# Nanobody variants against a bacterial PLAT domain-containing protein

This site asks a binder to cover hydrophobic side chains while accommodating charges of both signs close by. The target is a PLAT domain-containing protein from Pseudomonadota. Its loops present a tryptophan, a leucine, a histidine and acidic residues, while its strands offer arginines and backbone groups available for hydrogen bonding.

Target sequence: MHKQNKTNVFATSLLALMVLNTADADEVQILAADVENSGGNRWSVNVTLQHDDTGWDHYADNWRVVDGEGSTLGERVLLHPHVDEQPFTRGLGGVVVPEGMTMVYIEAHDSVHGWTPKRLDVDLSKATGGRLRVEAE

Starting nanobody: QVQLVESGGGVVQPGRSLRLSCAASGFTVGSAGMGWYRQAPGKQRELVAYIYEGSGMTRYADSVKGRFTISRDNSKNTMYLQMNSLKPEDTAVYYCARETEDYDLSSYWGQGTQVTVSS

Computed backbone of the complex, before any changes:
């Protein structure tokens, strides 16, 4: 009579778990925004970022303030890599937010991956004395 | 008070050269990192060239390596961008900037000079 030697054909599902979240580790993290009204509809904005900058080939190179439709209200060029200075904070003054607008958003950019899909929501209506700090959750 | 003023932009044919100047006041060029950045219509502002404080070590965007040269002249307190072999893709407003941690960037960022490369 015919004899079959059966070996296990499915033992590979565990390997996929070992490559967890490497893409997320390269994303620029927007840790906080500090905003201050500087008169009328003008705001000073300070953004704290964290990113594993490796040098000129891969670094956080920009952040911006956008409205709800994605239009840029202000852009902060990050002039050089911050390999050892992490996290870091850079500011932008004179950001004009149209009267009646209360929601703005912080977006960050890196030189390899572009604008990250994650953004920080800033509700200016929560400012007290013209000041507000928002931290990432 | 820090100020930066760009000059030297213009309209040129492809393959020609321009030299941009960034006149600084309120600080000594070489005491802070500085760079040239450009913005074409519909694009974000991007690095062109960077020069480190002190040593003067330089870095360039890949798109301009071998064609552009950043330099500074301490006696004139001026940073330069020599742009050779210009291409239509180099068309942009060119800005100079100085490193700062100040909240107000307006004094650390020039107002820009237009470079247009067209036939």
């Amino acid at each position: 009579m015919h004899k079959q030697n059966k070996t296990n054909v499915f033992a590979t599902s565990l390997l996929a778990l070992m490559v967890l979240n490497t893409a997320d580790a390269d994303e620029v993290q927007i840790l906080a925004a500090d905003v201050e009204n500087s008169g009328g509809n003008r705001w000073s904005v300070n953004v704290t970022l964290q990113h594993d900058d490796t040098g000129w080939d891969h670094y956080a190179d920009n952040w911006r303030v956008v409205d709800g439709e994605g239009s840029t209200l202000g852009e902060r060029v990050l002039l050089h890599p911050h390999v050892d200075e992490q996290p870091f904070t850079r500011g932008l003054g004179g950001v004009v937010v149209p009267e009646g607008m209360t929601m703005v958003y912080i977006e960050a950019h890196d030189s390899v991956h572009g604008w990250t899909p994650k953004r920080l929501d800033v509700d200016l209506s929560k400012a007290t004395g013209g000041r507000l700090r928002v931290e990432a959750e | 008070q820090v100020q930066l003023v760009e000059s030297g932009g213009g309209v040129v044919q492809p393959g020609r050269s321009l030299r941009l100047s960034c006149a600084a006041s309120g600080f000594t060029v070489g005491s802070a990192g500085m760079g040239w950045y450009r913005q074409a219509p519909g694009k974000q502002r991007e690095l062109v060239a960077y020069i480190y404080e002190g040593s003067g070590m330089t870095r360039y965007a890949d798109s301009v390596k071998g064609r552009f040269t950043i330099s500074r002249d301490n006696s004139k307190n001026t940073m330069y961008l020599q742009m050779n072999s210009l291409k239509p893709e180099d068309t942009a407003v060119y800005y100079c900037a100085r490193e700062t941690e100040d909240y107000d960037l307006s004094s650390y960022w020039g107002q820009g000079t237009q470079v247009t490369v067209s036939s």

All structures and binding effects described here are computed, not measured. Numbering runs sequentially along each chain, without an antibody scheme, and residues belong to the binder unless marked as the target's.

In the starting model, framework L47 and CDR2 residues Y50, Y52 and R59 gather around target W56. Target L79 meets Y37, Y50, A97, E99 and W109, with Y37 also hydrogen bonding to its backbone. Framework Q44 hydrogen bonds to target H109 and W115, and Y103 and L105 of CDR3 reach the strands.

## Mutant 1: E99→I/Y103→Q

Isoleucine replaces E99, which rests against target L79 and H80. Glutamine replaces Y103, which touches target N46 and pairs its backbone with target G93. Placed in the starting design, these replacements shift predicted binding unfavorably.

No reliable bound arrangement emerges, so the loss cannot be traced to a contact or to either replacement alone.

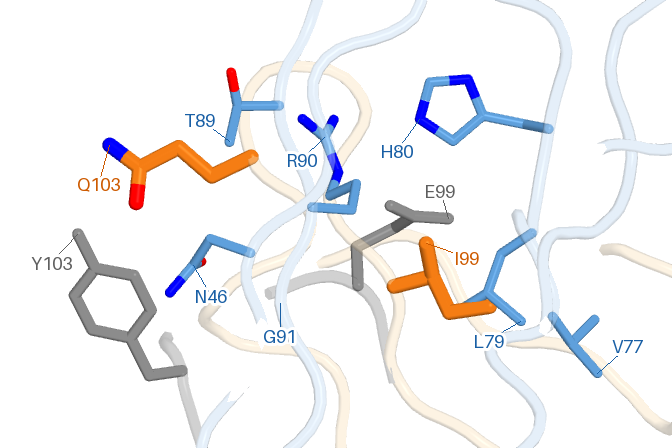
E99→I/Y103→Q laid onto the earlier pose, with old side chains in gray, new ones in orange, and target residues including N46, L79 and H80 in blue. In every panel, a dashed line is a polar contact in that particular model; the text counts only contacts that most of the models share.

## Mutant 2: Y50→N

Y50 in CDR2, which touches target W56, L79 and H80, becomes asparagine. Y50→N is expected to weaken binding relative to the start.

The mutant's placement is uncertain. A small amide probably cannot span these loop residues as the aromatic ring does.

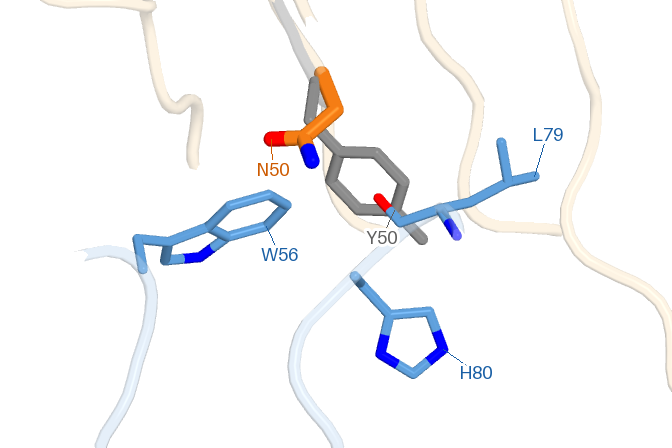
Y50→N laid onto the earlier pose, beside target W56, L79 and H80.

## Mutant 3: E99→L/Y103→L

Leucines replace both E99, beside target L79 and H80, and Y103, beside target N46 and G93. This mutant's predicted affinity is lower than that of the start.

The model settles on no clear complex. Position 99 may need polarity despite its leucine neighbor on the target, but the change at 103 could also be responsible.

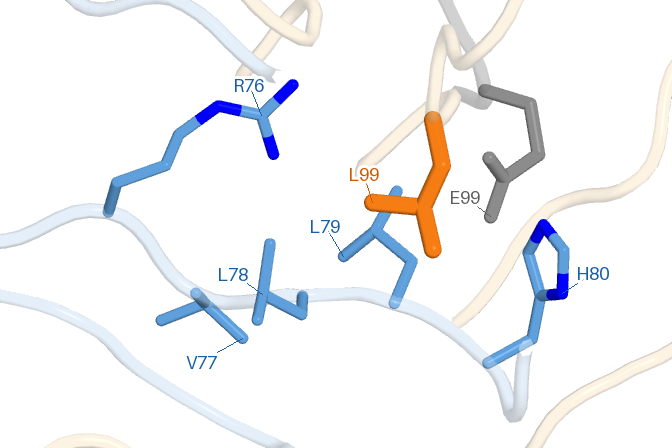
E99→L laid onto the earlier pose, with target R76 through H80.

## Mutant 4: Y103→D

Aspartate replaces Y103, removing the ring that lies against target N46 from the residue that pairs with target G93. The mutant's modelled affinity rises above that of the start, and it becomes the best design so far.

D103 trades those contacts for a salt bridge with target R90, and S107 comes to rest on target L79. The new charge pairing seems to outweigh the nearness of target E85, another acid.

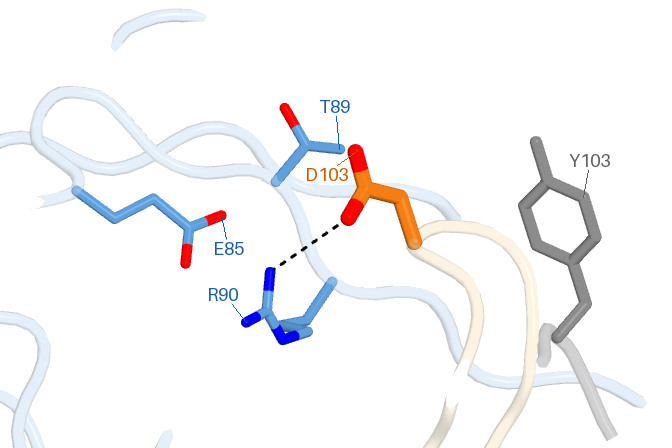
Y103→D with the old binder laid onto the new pose, near target E85, T89 and R90.

## Mutant 5: E99→D

E99 now hydrogen bonds to target H80 as well as touching it and target L79. Consider shortening it to aspartate, which leaves predicted binding about where it was. E99 stays.

D99 keeps the same contacts. Elsewhere, E101 forms a salt bridge with target R90 but approaches target E85, and D62 approaches target D57, so attraction and repulsion may cancel.

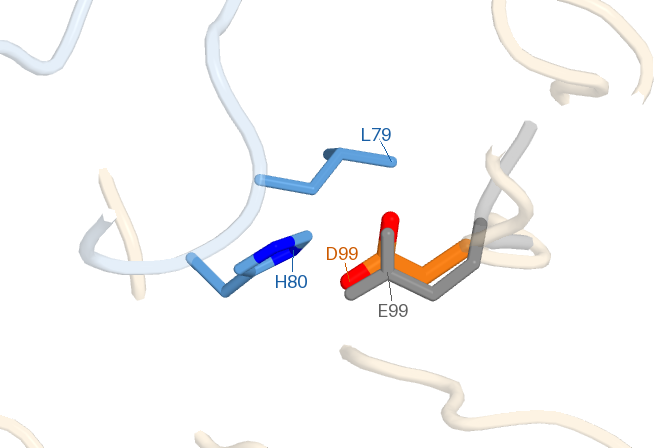
E99→D beside target L79 and H80.

## Mutant 6: R59→L

R59 in CDR2 lies against target W56 and is replaced by leucine. Carrying R59→L, the binder is predicted to be severely impaired relative to the best design so far.

It has no dependable position on the target. A shorter, branched side chain may be unable to lie along the tryptophan as arginine does.

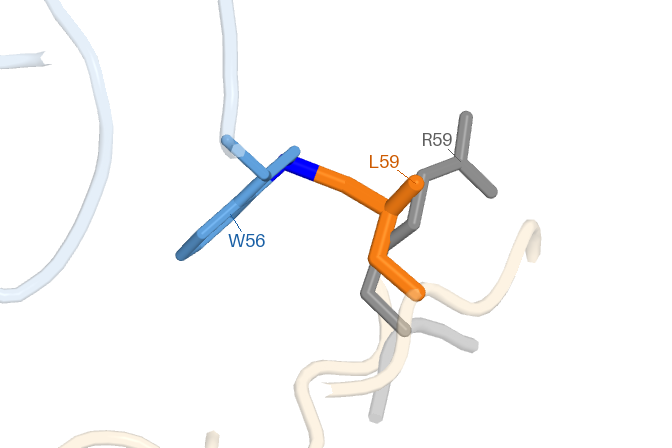
R59→L beside target W56.

## Mutant 7: D102→G/L105→Y

In CDR3, D102 has no steady partner and becomes glycine, while L105, whose backbone hydrogen bonds to target R76, becomes tyrosine. Placed in the best design so far, the pair shifts computed binding favorably, and both are kept.

Y105 retains that bond, lies against target T89 and R90, and pairs its backbone with target G91, while S107 leaves target L79. The ring plausibly covers the strand better, and glycine may help the loop turn, but their contributions cannot be separated.

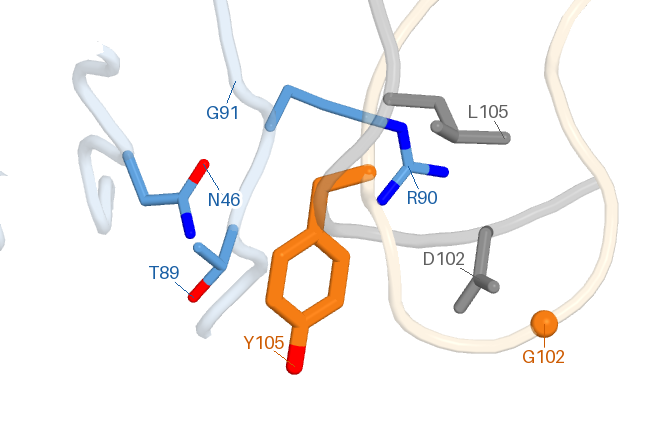
D102→G/L105→Y with target N46, T89, R90 and G91.

## Mutant 8: E99→Y

Tyrosine replaces E99, which at this stage forms salt bridges with target R76 and R90 and touches target L79. E99→Y is expected to weaken binding greatly.

The modelled complex is unreliable. Losing the charge and adding a bulky ring near the arginines are both likely costs.

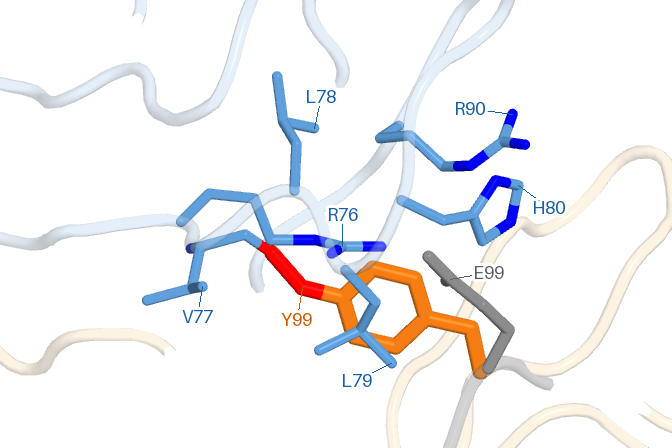
E99→Y among target R76, L79, H80 and R90.

## Mutant 9: Y50→Q/Y105→N

Amides replace Y50, which touches target W56, L79 and H80, and Y105, which engages target R76 and T89 through G91. The predicted affinity is far lower than that of the best design so far.

No convincing bound structure remains. Aromatic coverage is presumably lost on the loops and the strand together, in unknown proportions.

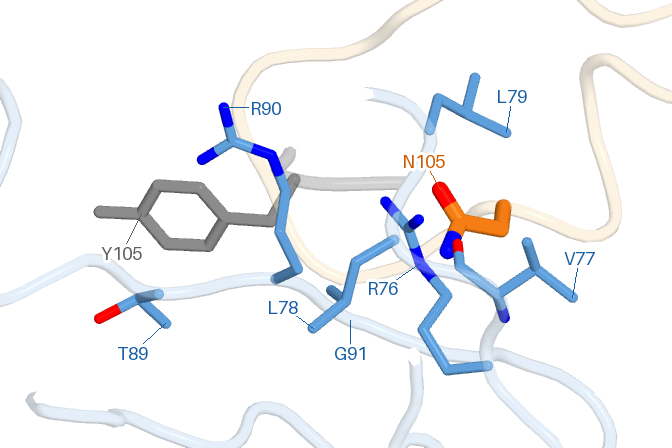
Y105→N laid onto the earlier pose, with target R76, T89, R90 and G91.

## Mutant 10: R59→F/E99→M

Phenylalanine replaces R59 against target W56, and methionine replaces E99 against target R76, L79 and R90. The mutant's computed affinity sinks far below that of the best design so far.

Its contacts cannot be read with confidence. Removing the acid near the target's arginines may hurt, as may a rigid ring at 59.

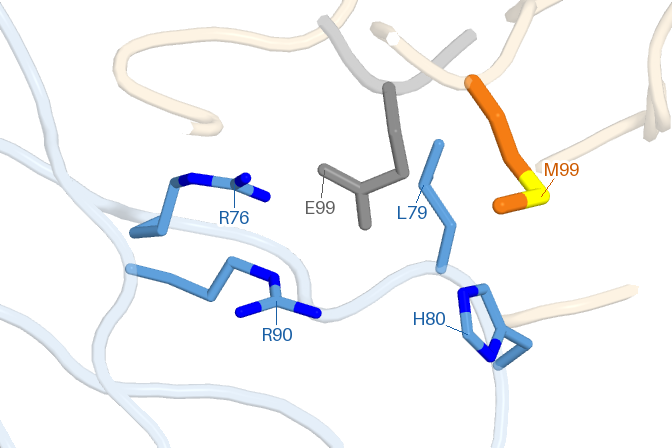
E99→M with target R76, L79, H80 and R90.

## Mutant 11: A97→M

A97, at the base of CDR3, touches target L79 and becomes methionine. Consider the longer side chain here, which sharply worsens predicted binding.

The binder can no longer be placed reliably. Target L79 is already closely surrounded, so there is probably little room for more bulk, even hydrophobic bulk.

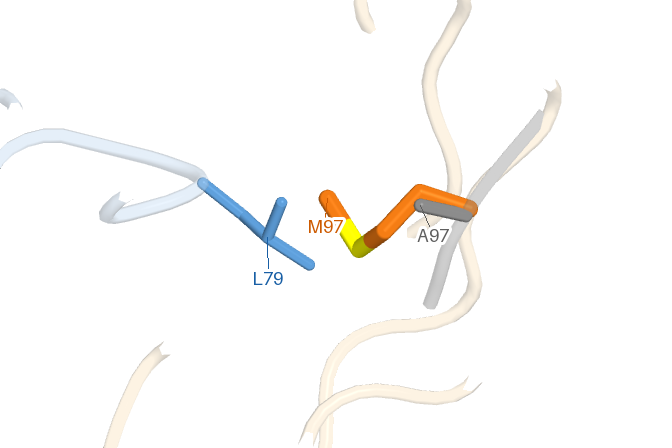
A97→M laid onto the earlier pose, beside target L79.

## Mutant 12: E99→D

Aspartate again replaces E99, now in the loop containing G102 and Y105, where the glutamate pairs with target R76 and R90 and touches target L79. Carrying E99→D, the binder improves in predicted binding over the best design so far, and D99 is kept.

D99 stays on target L79 and hydrogen bonds to target H80, giving up the salt bridges. T100 gains contact with target R90, while A97 and W109 leave target L79 and Q44 loses its bond to target W115. These exchanges do not obviously explain the gain. The shorter acid may suit the altered loop, which would explain why the same replacement is neutral in mutant 5.

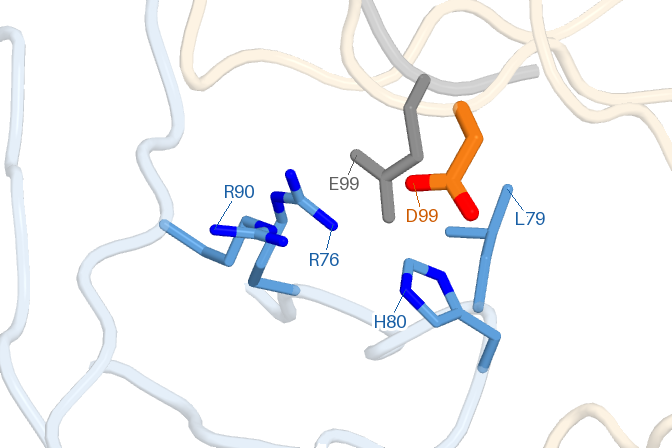
E99→D with target R76, L79, H80 and R90.

## Mutant 13: G102→Y/Y105→A

G102, without a steady partner, becomes tyrosine, and Y105, whose ring covers target T89 and R90, becomes alanine. In the best design so far, these replacements shift modelled binding very unfavorably.

The binder moves on the target. Y102 touches target G91, L92 and G93 and hydrogen bonds to target S44 and the backbone of target G93. The backbone at 105 now pairs with target G93 instead of G91, and E101 takes over from T100 on target R90. The new contacts apparently do not make up for the original alignment along the strand.

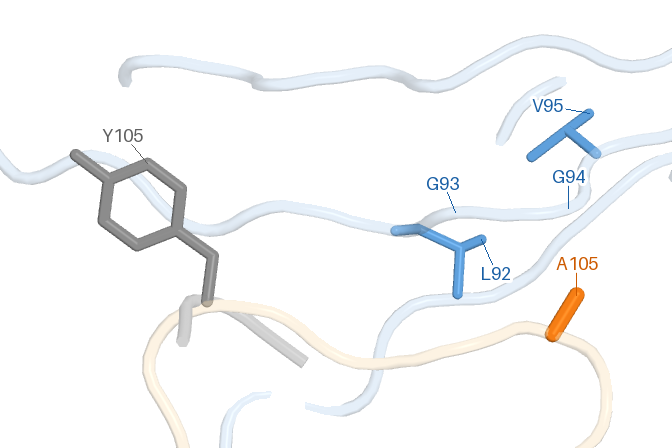
Y105→A with the old binder laid onto the new pose, along target L92 through V95.

## Mutant 14: T100→S/E101→V

Serine replaces T100, which leans on target R90, and valine replaces E101, which has no lasting contact. The pair is expected to improve binding, and both are carried forward.

S100 still touches target R90 and adds a hydrogen bond to it, while V101 has no steady partner. The gain may come from that bond or from removing a charge from an acidic loop.

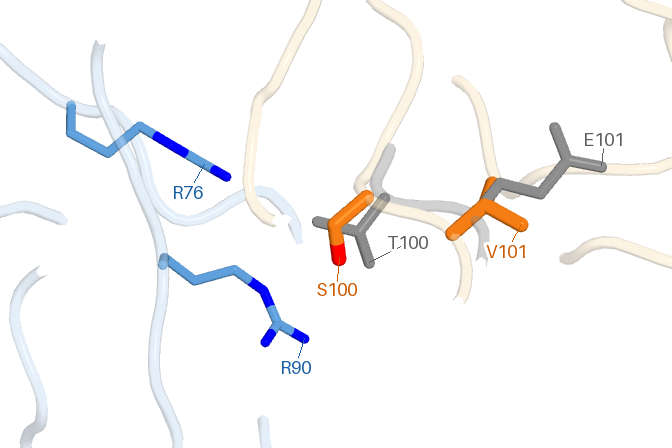
T100→S/E101→V near target R76 and R90.

## Mutant 15: Y52→H/D99→Q

Histidine replaces Y52, which both touches and hydrogen bonds to target W56. Glutamine replaces D99, the partner of target L79 and H80. Compared with the best design so far, this mutant has a much lower predicted affinity.

No trustworthy complex results. Disturbing the contacts on both target loops together may be more than the interface tolerates.

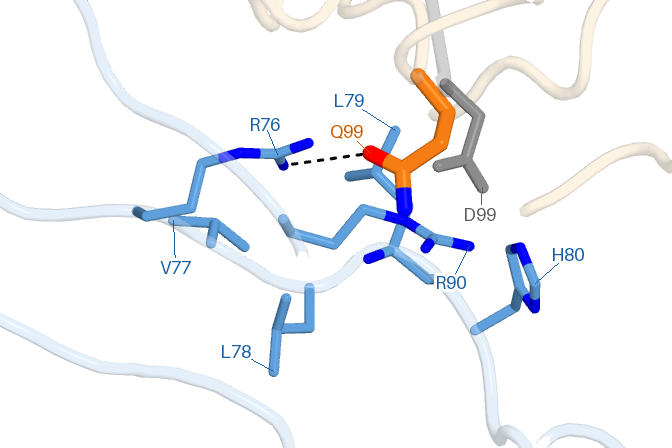
D99→Q with target R76, L79, H80 and R90.

## Mutant 16: Y105→P/S107→D

Proline replaces Y105, which now touches target N46, T89 and R90 and bonds through its backbone to target R76 and G91. Aspartate replaces S107, which only grazes target R76, L79 and G91. The modelled affinity falls far below that of the best design so far.

P105 keeps only the bond to target R76. D107 forms a salt bridge with that arginine and touches target L79. Proline has neither an aromatic ring nor a backbone NH, and these losses probably outweigh the new charge pair, though D107 is not tested alone.

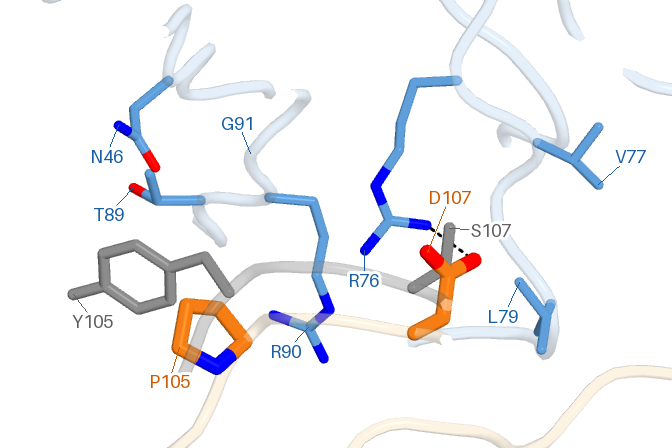
Y105→P/S107→D with target N46, R76, L79, R90 and G91.

## Mutant 17: D99→Q

Glutamine replaces D99, which touches target L79 and bonds to target H80, this time with Y52 intact. Consider this single replacement, which worsens predicted binding.

Q99 bonds to and touches target H80, but both it and Y50 lose target L79. A97 regains that leucine and S100 bonds to target R76, apparently without compensating. A short acid seems to fit better than a longer, neutral amide. The larger drop in mutant 15 suggests that Y52→H has a cost of its own.

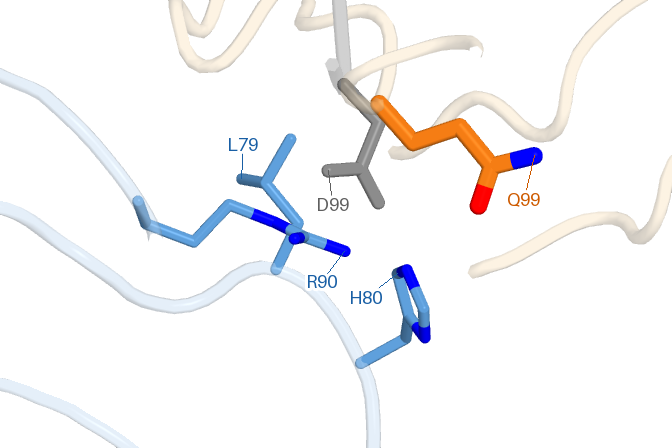
D99→Q beside target L79, H80 and R90.

## Mutant 18: R59→M

Methionine replaces R59, which lies on target W56 and now also forms a salt bridge with target D57. Carrying R59→M, the binder is essentially unchanged in predicted binding, and R59 stays.

M59 keeps the tryptophan contact without the salt bridge. Set beside the leucine result, this suggests that a long, flexible chain matters more here than charge.

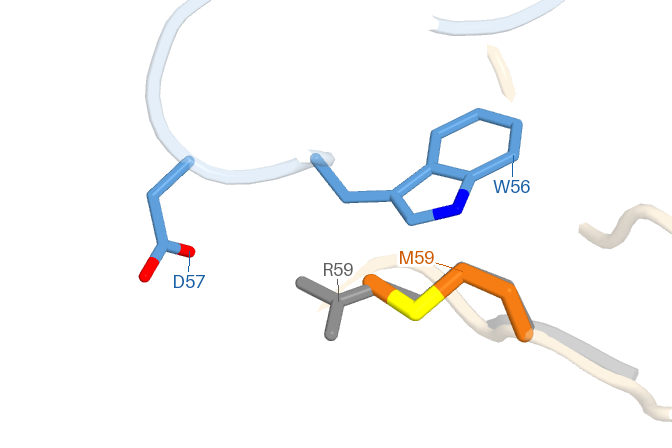
R59→M with target W56 and D57.

## The design carrying E99→D/T100→S/E101→V/D102→G/Y103→D/L105→Y

The best design overall is mutant 14, which includes the replacements from mutants 4, 7 and 12. Its predicted binding is far better than that of the start, and its interface is modelled with confidence.

Final nanobody: QVQLVESGGGVVQPGRSLRLSCAASGFTVGSAGMGWYRQAPGKQRELVAYIYEGSGMTRYADSVKGRFTISRDNSKNTMYLQMNSLKPEDTAVYYCARDSVGDDYSSYWGQGTQVTVSS

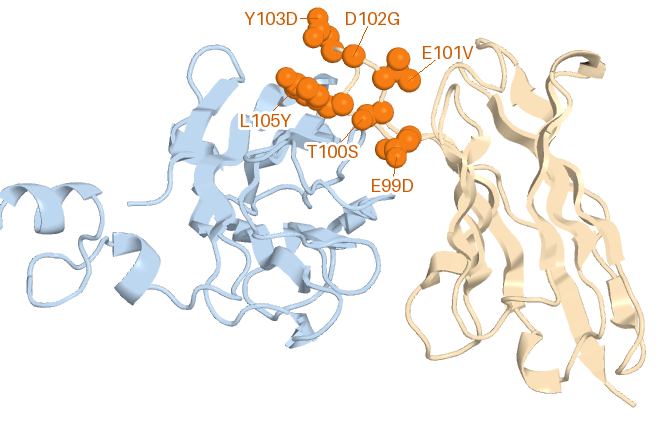
The whole final complex, with the target in pale blue, the binder in pale orange, and side chains that differ from the start as orange spheres.

## What this target wants from a binder

On the target's loops, the predictions favor tyrosines at 50 and 52 and a long, flexible arginine or methionine at 59, which join L47 around target W56. Near target L79 and H80, they favor a small residue at 97 and an acid at 99, preferably aspartate in the final CDR3. Framework Y37 and W109 contact target L79 and V77 respectively, but no alternatives are tested.

On the strands, the predictions favor tyrosine at 105, with its ring on target N46, T89 and R90 and its backbone paired with target G91. Serine at 100 supplies a hydrogen bond to target R90. V101 and G102 are supported only as members of paired replacements. Aspartate is favored over tyrosine at 103, although its salt bridge does not persist in the final model.

The predictions argue against added bulk at 97, neutral or hydrophobic residues at 99, leucine at 59, and designs that give up the tyrosine at 50, 52 or 105. Salt bridges alone are a poor guide at this site, where side-chain fit and alignment along the strand appear to matter more.